Nanobody variants against an archease domain-containing protein

The target was an archease domain-containing protein from the bacterial candidate phyla; the sequence used may be one domain of it. The site spanned strands, a helix and nearby loops, and mixed nonpolar side chains with several aspartates and a few basic residues.

Target sequence: MKEAAGYDYFDVAADVGVKAWGPTLPEAFAQAGLGVFALMVEPASVDARESKEVSAQGESPETLLVNWLNECLYVHDIEGFVVSRIEFPVFEAQRLHSLLWGEDLDPARHRVGTVVKAATLHELRIGRADRGWEVRVILDI

Starting binder, a 115-residue nanobody: QLQLVESGGGLVQAGGSMRLSCAASRNIENYFLGWHRQAPGKQRELVAKIMIWVTFYADSVKGRFTISRDNTKNTVYLQMNSLKVEDTAVYYCAAALSLKARAYWGQGTQVTVSS

Predicted complex (target, then binder):
Amino acid sequence: MKEAAGYDYFDVAADVGVKAWGPTLPEAFAQAGLGVFALMVEPASVDARESKEVSAQGESPETLLVNWLNECLYVHDIEGFVVSRIEFPVFEAQRLHSLLWGEDLDPARHRVGTVVKAATLHELRIGRADRGWEVRVILDI
Amino acid sequence: QLQLVESGGGLVQAGGSMRLSCAASRNIENYFLGWHRQAPGKQRELVAKIMIWVTFYADSVKGRFTISRDNTKNTVYLQMNSLKVEDTAVYYCAAALSLKARAYWGQGTQVTVSS
């Protein structure tokens, strides 16, 4: 039985797509973010010890998602932070504030994986699904 | 050069199970690994892949097939359950250092599912 919220991956030629879902749009966004991080660091190794705030704006749900994901990637790349849980204290039509729970990357404890360069707008989809929301985003790796 | 050798194919009845093995000539821990198949008259298609720890499955095999690996044996596996006649194909093992890098391919192993 498929969980009420989650993520999975789909093949896109030389890149990777993330499919994520949840009962609400913020939960689908959170699962998309977790799906991106799960490509970069093995999820079971990440403890939610501290948080980082990430804000984003967008004129549509699609641009909001992509802008937010790219801000999360920047935090990972520049601050060396790895994420295991995501919350949205603010989630509005054109802006959001998120809390990325995780910890600083530790090469002794964290197995690193695929480099994700960016989230893209290419064939991006956000829509209603059976009992909630589904998003699809293609990543440049 | 990385060499890949598949084994474990053969004839199986529909509803049956079969496990394919792919032995690599060197350590595969950091390779993207995959199984592809080609049925007569069709193009080769992805069946399953591992991007280090992340697995992906074609919709047609999801829930029935499982890709796995044993890094200590430099071997990748494809467990195929609830086999259907349409799973009949030559199955190829593939490995690459990235999705954009040149892939190494095995010679293939025939799987035939009879009704």
């Amino acid at each position: 039985m498929k969980e009420a919220a989650g993520y999975d991956y789909f093949d896109v030629a030389a890149d990777v797509g993330v499919k994520a879902w949840g009962p609400t749009l913020p939960e689908a966004f959170a699962q998309a973010g977790l799906g991106v991080f799960a490509l970069m660091v093995e999820p079971a190794s990440v403890d939610a010890r501290e948080s980082k705030e990430v804000s984003a704006q967008g004129e549509s749900p699609e641009t909001l998602l992509v802008n937010w994901l790219n801000e999360c990637l920047y935090v990972h790349d520049i601050e060396g932070f790895v994420v295991s849980r995501i919350e949205f204290p603010v989630f509005e039509a054109q802006r959001l504030h998120s809390l990325l729970w995780g910890e600083d990357l530790d090469p002794a404890r964290h197995r690193v994986g695929t480099v994700v360069k960016a989230a893209t707008l290419h064939e991006l989809r956000i829509g209603r699904a059976d009992r909630g929301w589904e998003v699809r985003v293609i990543l440049d790796i | 050069q990385l060499q890949l050798v598949e084994s474990g194919g053969g004839l199986v009845q529909a509803g049956g199970s079969m496990r394919l093995s792919c032995a690599a000539s060197r350590n595969i821990e950091n390779y993207f690994l995959g199984w592809h198949r080609q049925a007569p008259g069709k193009q080769r298609e992805l069946v399953a892949k591992i991007m280090i720890w992340v697995t992906f499955y074609a919709d047609s095999v999801k829930g029935r097939f499982t890709i796995s690996r044993d890094n200590t044996k430099n071997t990748v596996y494809l467990q195929m359950n609830s086999l259907k006649v349409e799973d009949t194909a030559v199955y190829y093992c593939a490995a690459a250092l990235s999705l954009k890098a040149r892939a190494y391919w095995g010679q293939g192993t025939q799987v035939t599912v009879s009704s």

Nothing was tested at the bench; all structures and binding outcomes were computed. Residues were numbered sequentially along each chain, not by an antibody scheme. Each round was compared with the parent sequence, meaning the best design up to that point.

Round 1. V54T put a hydroxyl on binder Val54, which lay in the CDR2 loop against target Tyr9 and Leu39. When it was introduced, predicted binding declined, and valine was kept. The variant could not be placed reliably on the target. Since threonine nearly matches valine in shape, the likely cost was polarity in a nonpolar spot.

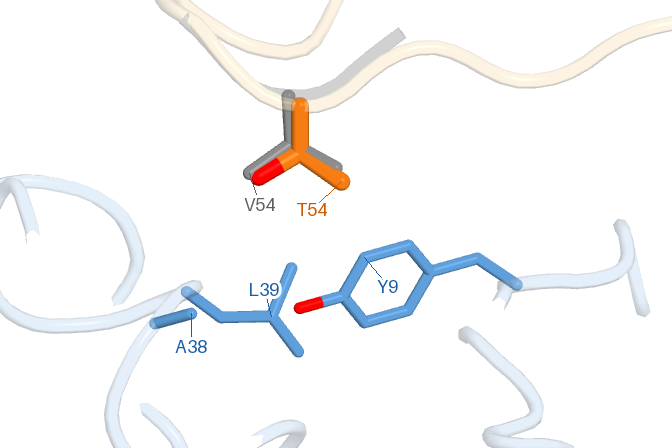
V54T beside target Tyr9, Ala38 and Leu39, with the old side chain gray, the new one orange and target residues blue. Here and below, any dashes link polar atoms that lie close in one sampled model; the discussion ignores those that don't recur across predictions.

Round 2. F56I replaced a CDR2 ring that rested on target Tyr9 and Phe10. As a result, predicted affinity was gained, and the variant became the parent sequence. Ile56 kept both contacts and also reached target Asp11. The smaller, branched side chain probably fitted this strand better while remaining hydrophobic.

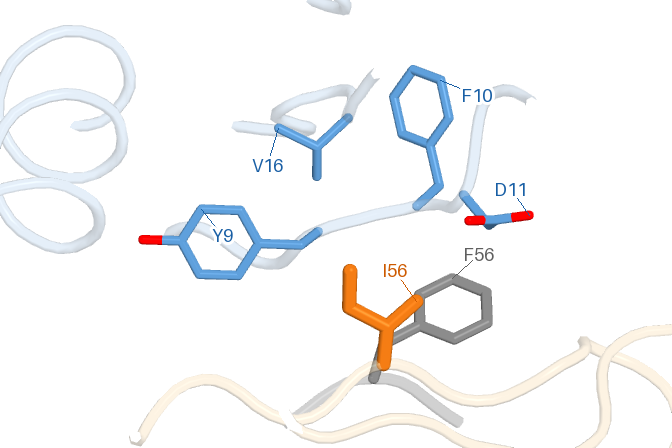
F56I with target Tyr9, Phe10, Asp11 and Val16.

Round 3. W53Y and I56R were made together. Binder Trp53 had hydrogen-bonded to the backbone of target Ala38 and lain against Met40, Val41, Glu42, Arg111, Val112 and Gly113; binder Ile56 had covered target Tyr9 to Asp11. Modeling suggested that the pair greatly loosened binding, and it was dropped. No dependable complex emerged. Tyrosine may have been too small to replace the indole, and arginine too polar for the strand, but their effects were not separable.

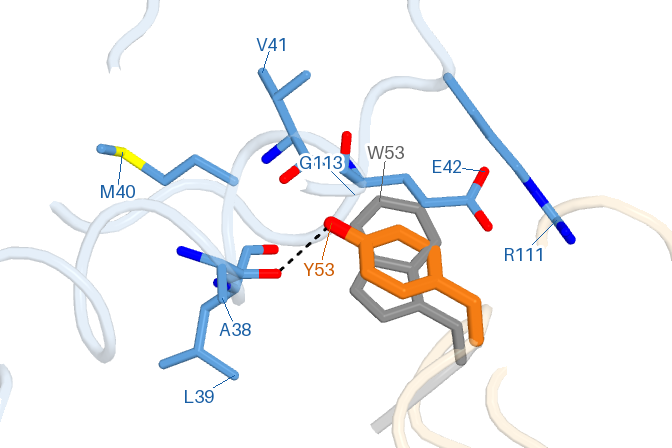
W53Y with target Ala38 to Glu42, Arg111 and Gly113.

Round 4. K100R exchanged one positive side chain for another in CDR3. Lys100 had touched target Ala14, formed salt bridges with Asp15 and Asp140, and hydrogen-bonded to the Ile141 backbone, close to the like-charged Lys117. The substitution seemed to leave predicted affinity about intact and was not adopted. Arg100 held Asp140 and Ile141 but lost Ala14 and Asp15, while binder Met51 left target Val16. The remaining polar contacts may have sufficed.

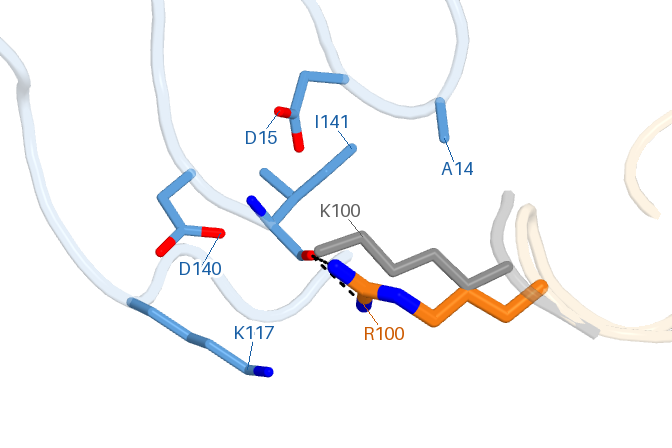
K100R among target Ala14, Asp15, Lys117, Asp140 and Ile141.

Round 5. W53V and K100E changed the binder tryptophan bonded to target Ala38 and the lysine paired with target Asp15 and Asp140. If both were made, the model indicated, binding was likely to be far poorer, so neither was kept. The binding geometry was left uncertain. Valine lacks the indole's breadth and hydrogen-bond donor, and glutamate would face two acids; either could have contributed.

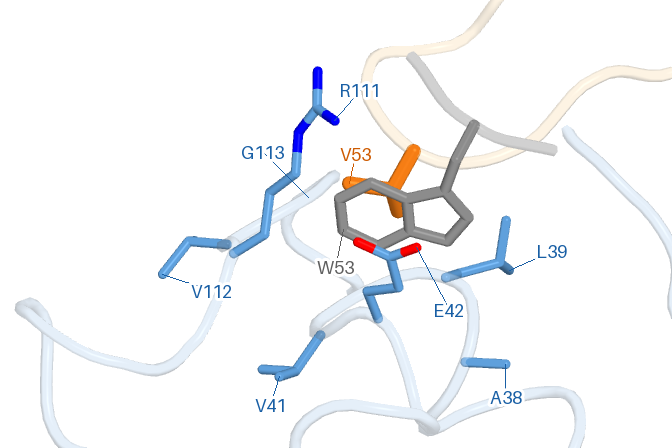
W53V with target Ala38, Leu39, Val41, Glu42 and Arg111 to Gly113.

Round 6. E29D shortened a CDR1 glutamate that, in the parent sequence, made a salt bridge and a backbone hydrogen bond to target Arg111. When it was introduced, computed binding held roughly steady, and Glu29 stayed. Asp29 only grazed Arg111, suggesting that the pairing was worth little, as is common for salt bridges exposed to water.

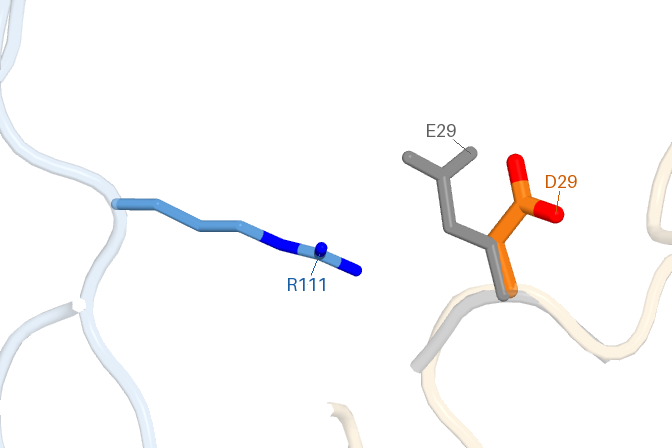
E29D beside target Arg111.

Round 7. A103T enlarged a CDR3 alanine with no lasting target contact. Predicted affinity was neither gained nor lost to any clear degree, and alanine was retained. Thr103 likewise stayed off the target, which probably explained the tolerance. Binder Ile56 lost its contact with target Asp11 at no evident cost, so that contact alone may not have explained round 2.

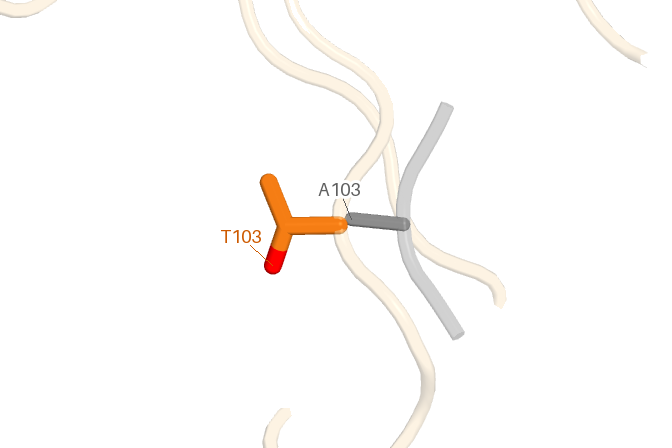
A103T, with no target residue near enough to draw.

Round 8. N30G and F32Y both altered CDR1, where Asn30 had brushed target Arg111 and Phe32 had leaned on target Thr114. The modeled complex suggested that the pair tightened binding, and both entered the parent sequence. Gly30 made no stable contact, while Tyr32 kept the packing and added a hydrogen bond to Thr114. That bond was a plausible cause, although glycine might also have eased the loop's conformation; neither substitution was tried alone.

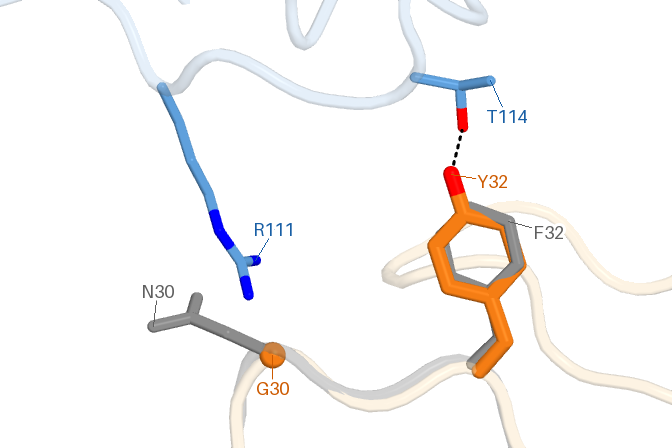
F32Y and N30G with target Arg111 and Thr114.

Round 9. K100I placed a hydrophobic side chain where the binder lysine had engaged target Ala14, Asp15, Asp140 and Ile141. It seemed to diminish modeled affinity and was set aside. Ile100 found no consistent partner, and binder Lys49 stopped packing against target Asp11. Given the tolerance of arginine in round 4, this site appeared to favor a positive charge despite nearby target Lys117.

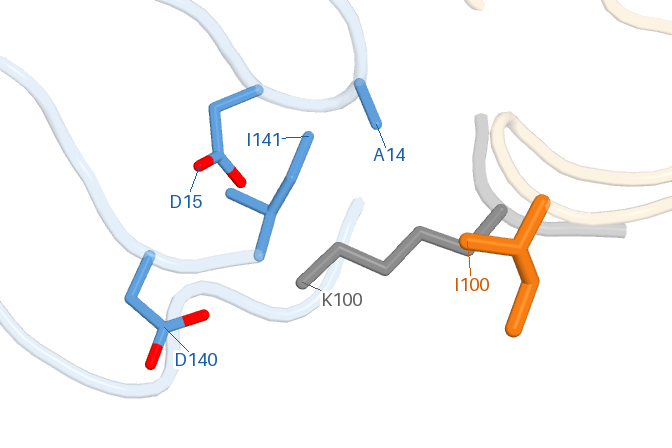
K100I with target Ala14, Asp15, Asp140 and Ile141.

Round 10. K49T and M51F were combined in CDR2. Lys49 had packed and formed a salt bridge with target Asp11, and Met51 had touched target Val16 and Thr114. If both were made, binding was expected to be much poorer, and the parent sequence stood. Neither new residue held the target. Nearby contacts shifted too: binder Trp53 traded target Met40 for Pro43, and binder Ile52 traded Gly113 for Arg111. The lost charge, the rigid ring or both may have displaced the loop.

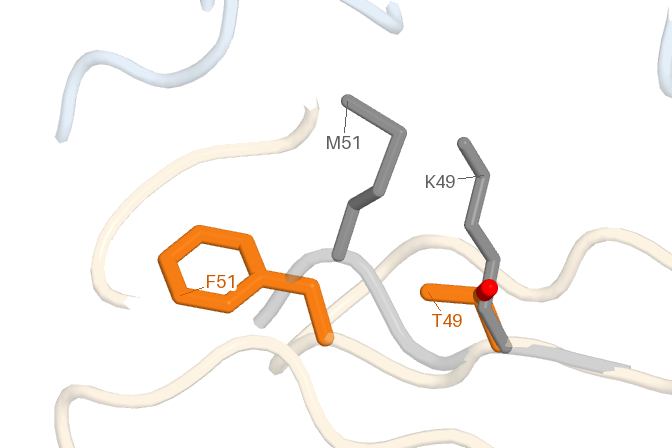
M51F and K49T, with the old binder laid onto the new pose and no target residue near enough to draw.

Round 11. Y32H and K100R replaced the binder tyrosine bonded to target Thr114 and the lysine bridging target Asp15 and Asp140. When they were introduced, predicted binding declined, and neither was carried forward. His32 scarcely reached Thr114, and Arg100 sat near target Lys117 without salt bridges. Round 4 pointed toward histidine as the cause, but arginine had kept more of its interactions in that earlier background, so the attribution remained tentative.

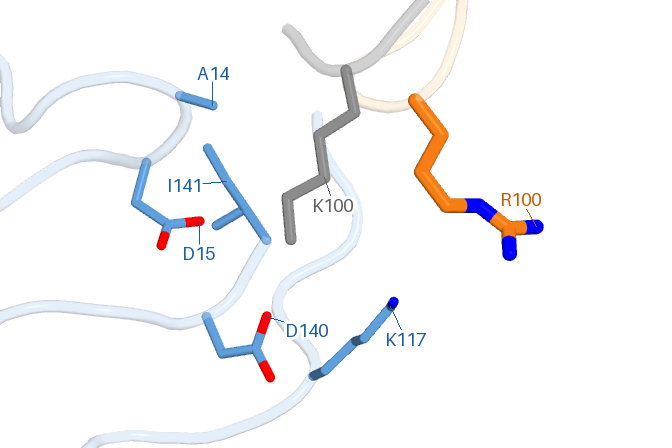
K100R with target Ala14, Asp15, Lys117, Asp140 and Ile141.

Round 12. Y32D and I56K put charges where binder Tyr32 had met target Thr114 and binder Ile56 had met Tyr9, Phe10 and Asp11. As a result, a great deal of predicted affinity was lost, and the pair was discarded. The model gave no trustworthy placement. Aspartate probably lacked tyrosine's reach, and lysine may have suited the aromatic neighbors poorly, though neither effect was isolated.

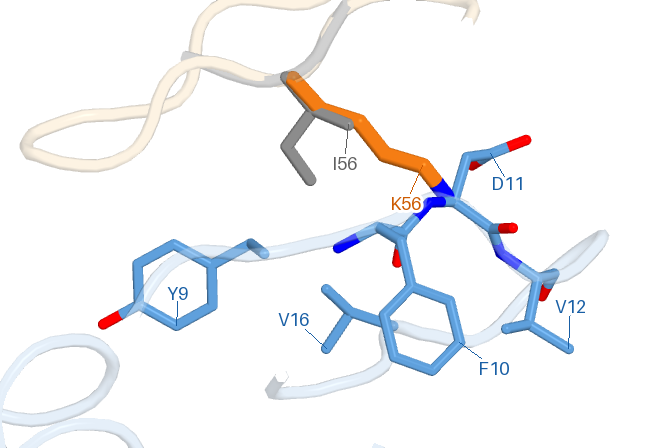
I56K, laid onto the earlier design's pose, with target Tyr9 to Val12 and Val16.

Round 13. M51I introduced branching at the binder methionine that contacted target Val16 and Thr114. The modeled complex suggested looser binding, so methionine remained. Ile51 only skimmed both partners; binder Lys49 also lost its packing with target Asp11, and binder Lys100 its hydrogen bond to Ile141. As phenylalanine had also lost contact here, the position seemed to need length and flexibility as well as hydrophobicity.

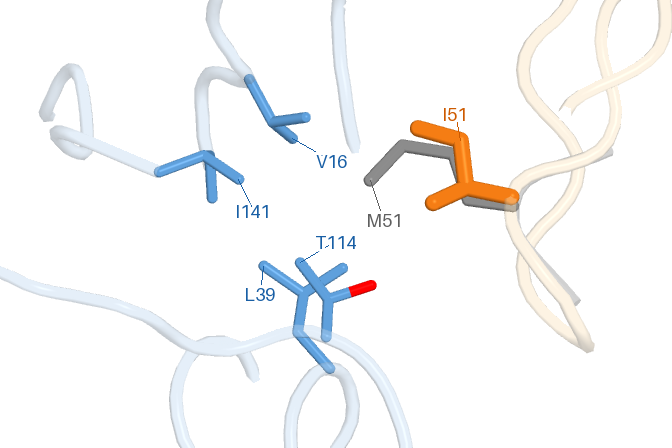
M51I with target Val16, Leu39, Thr114 and Ile141.

Round 14. W53E exchanged the binder indole, lodged between target Ala38 to Glu42 and Arg111 to Gly113, for a carboxylate. It seemed to diminish computed affinity sharply and was not kept. No reliable arrangement was found for the complex. This single substitution implicated position 53 directly: glutamate presumably gave up the broad packing, could not donate the hydrogen bond, and may have been repelled by target Glu42.

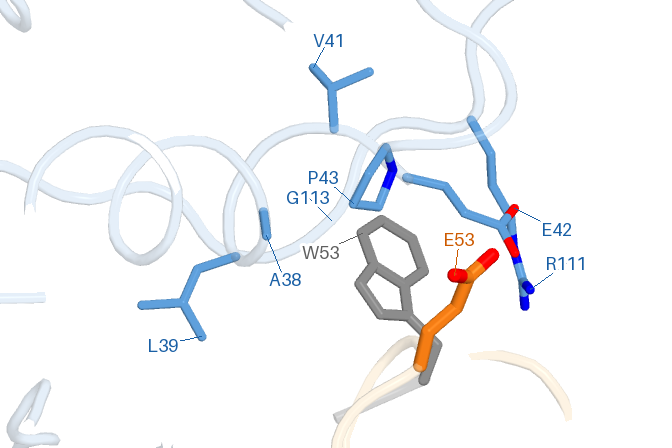
W53E, laid onto the earlier design's pose, with target Ala38, Leu39, Val41 to Pro43, Arg111 and Gly113.

Round 15. Y32T and L99H changed the binder tyrosine at target Thr114 and a CDR3 leucine lying against target Ala14, Asp15 and Ile141. If both were made, predicted binding was likely to be poorer, and they were left out. Thr32 had no steady partner. His99 kept Ala14 and Ile141 and hydrogen-bonded to the latter's backbone, but binder Lys100 lost both salt bridges. The losses at positions 32 and 100 probably outweighed the new bond.

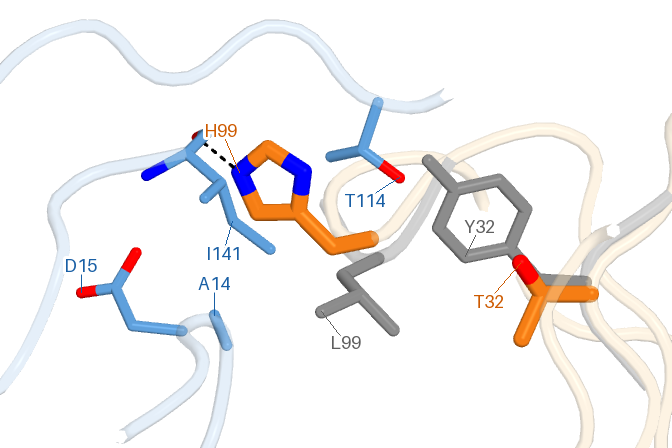
L99H and Y32T with target Ala14, Asp15, Thr114 and Ile141.

Round 16. V54T was applied to the current parent sequence, in which Val54 still touched target Tyr9 and Leu39. When it was introduced, modeled binding declined, as in round 1, and valine stayed. This time Thr54 could be placed, and it retained both contacts. That supported the inference that the penalty came from taking a hydroxyl out of water without giving it a partner.

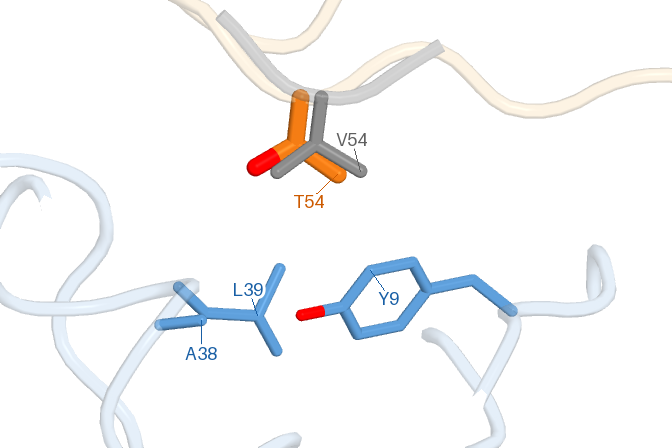
V54T with target Tyr9, Ala38 and Leu39.

Round 17. I52F put an aromatic ring on a CDR2 residue that sat against target Gly113. As a result, predicted affinity was gained, and the substitution was adopted. Phe52 touched the same glycine, while binder Ile56 additionally reached target Val16. A flat ring may lie well on the backbone that glycine leaves exposed, but the contacts did not fully explain the gain.

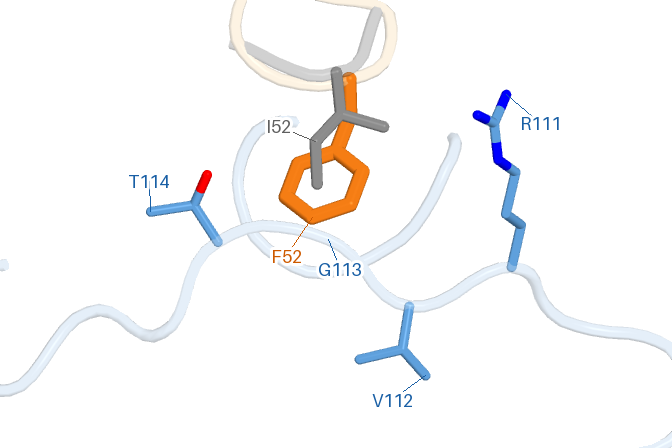
I52F with target Arg111, Val112, Gly113 and Thr114.

The best design came from round 17 and carried N30G, F32Y, I52F and F56I. It was predicted to bind far better than the start, with moderate confidence in its modeled interface.

Final sequence: QLQLVESGGGLVQAGGSMRLSCAASRNIEGYYLGWHRQAPGKQRELVAKIMFWVTIYADSVKGRFTISRDNTKNTVYLQMNSLKVEDTAVYYCAAALSLKARAYWGQGTQVTVSS

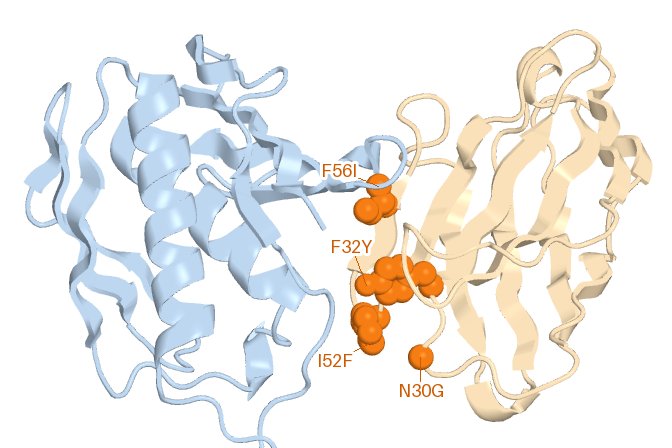
The whole final complex, with the target pale blue, the binder pale orange and side chains that differ from the start as orange spheres.

Overall, the predictions favored a hydrophobic CDR2 centered on binder Trp53, whose broad ring spanned two target segments and bonded to the Ala38 backbone. Around it they preferred flexible Met51 against target Val16 and Thr114, aromatic Phe52 on Gly113, nonpolar Val54 against Tyr9 and Leu39, and branched Ile56 along Tyr9 to Asp11. In CDR3, binder Leu99 added packing at target Ala14 and Asp15.

The favored polar contacts were a hydrogen bond from binder Tyr32, introduced alongside Gly30, to target Thr114, and a positive side chain at binder position 100 facing Asp15 and Asp140. Binder Lys49 and Lys62 paired with target Asp11 and Asp8, respectively, though neither was varied alone. Binder positions 29 and 103 tolerated the modest changes tried. The predictions argued against replacing Trp53, adding polarity at 54, branching at 51 or removing the charge at 100. Charges at 56 and smaller residues at 32 also looked unfavorable, although that evidence came only from paired substitutions.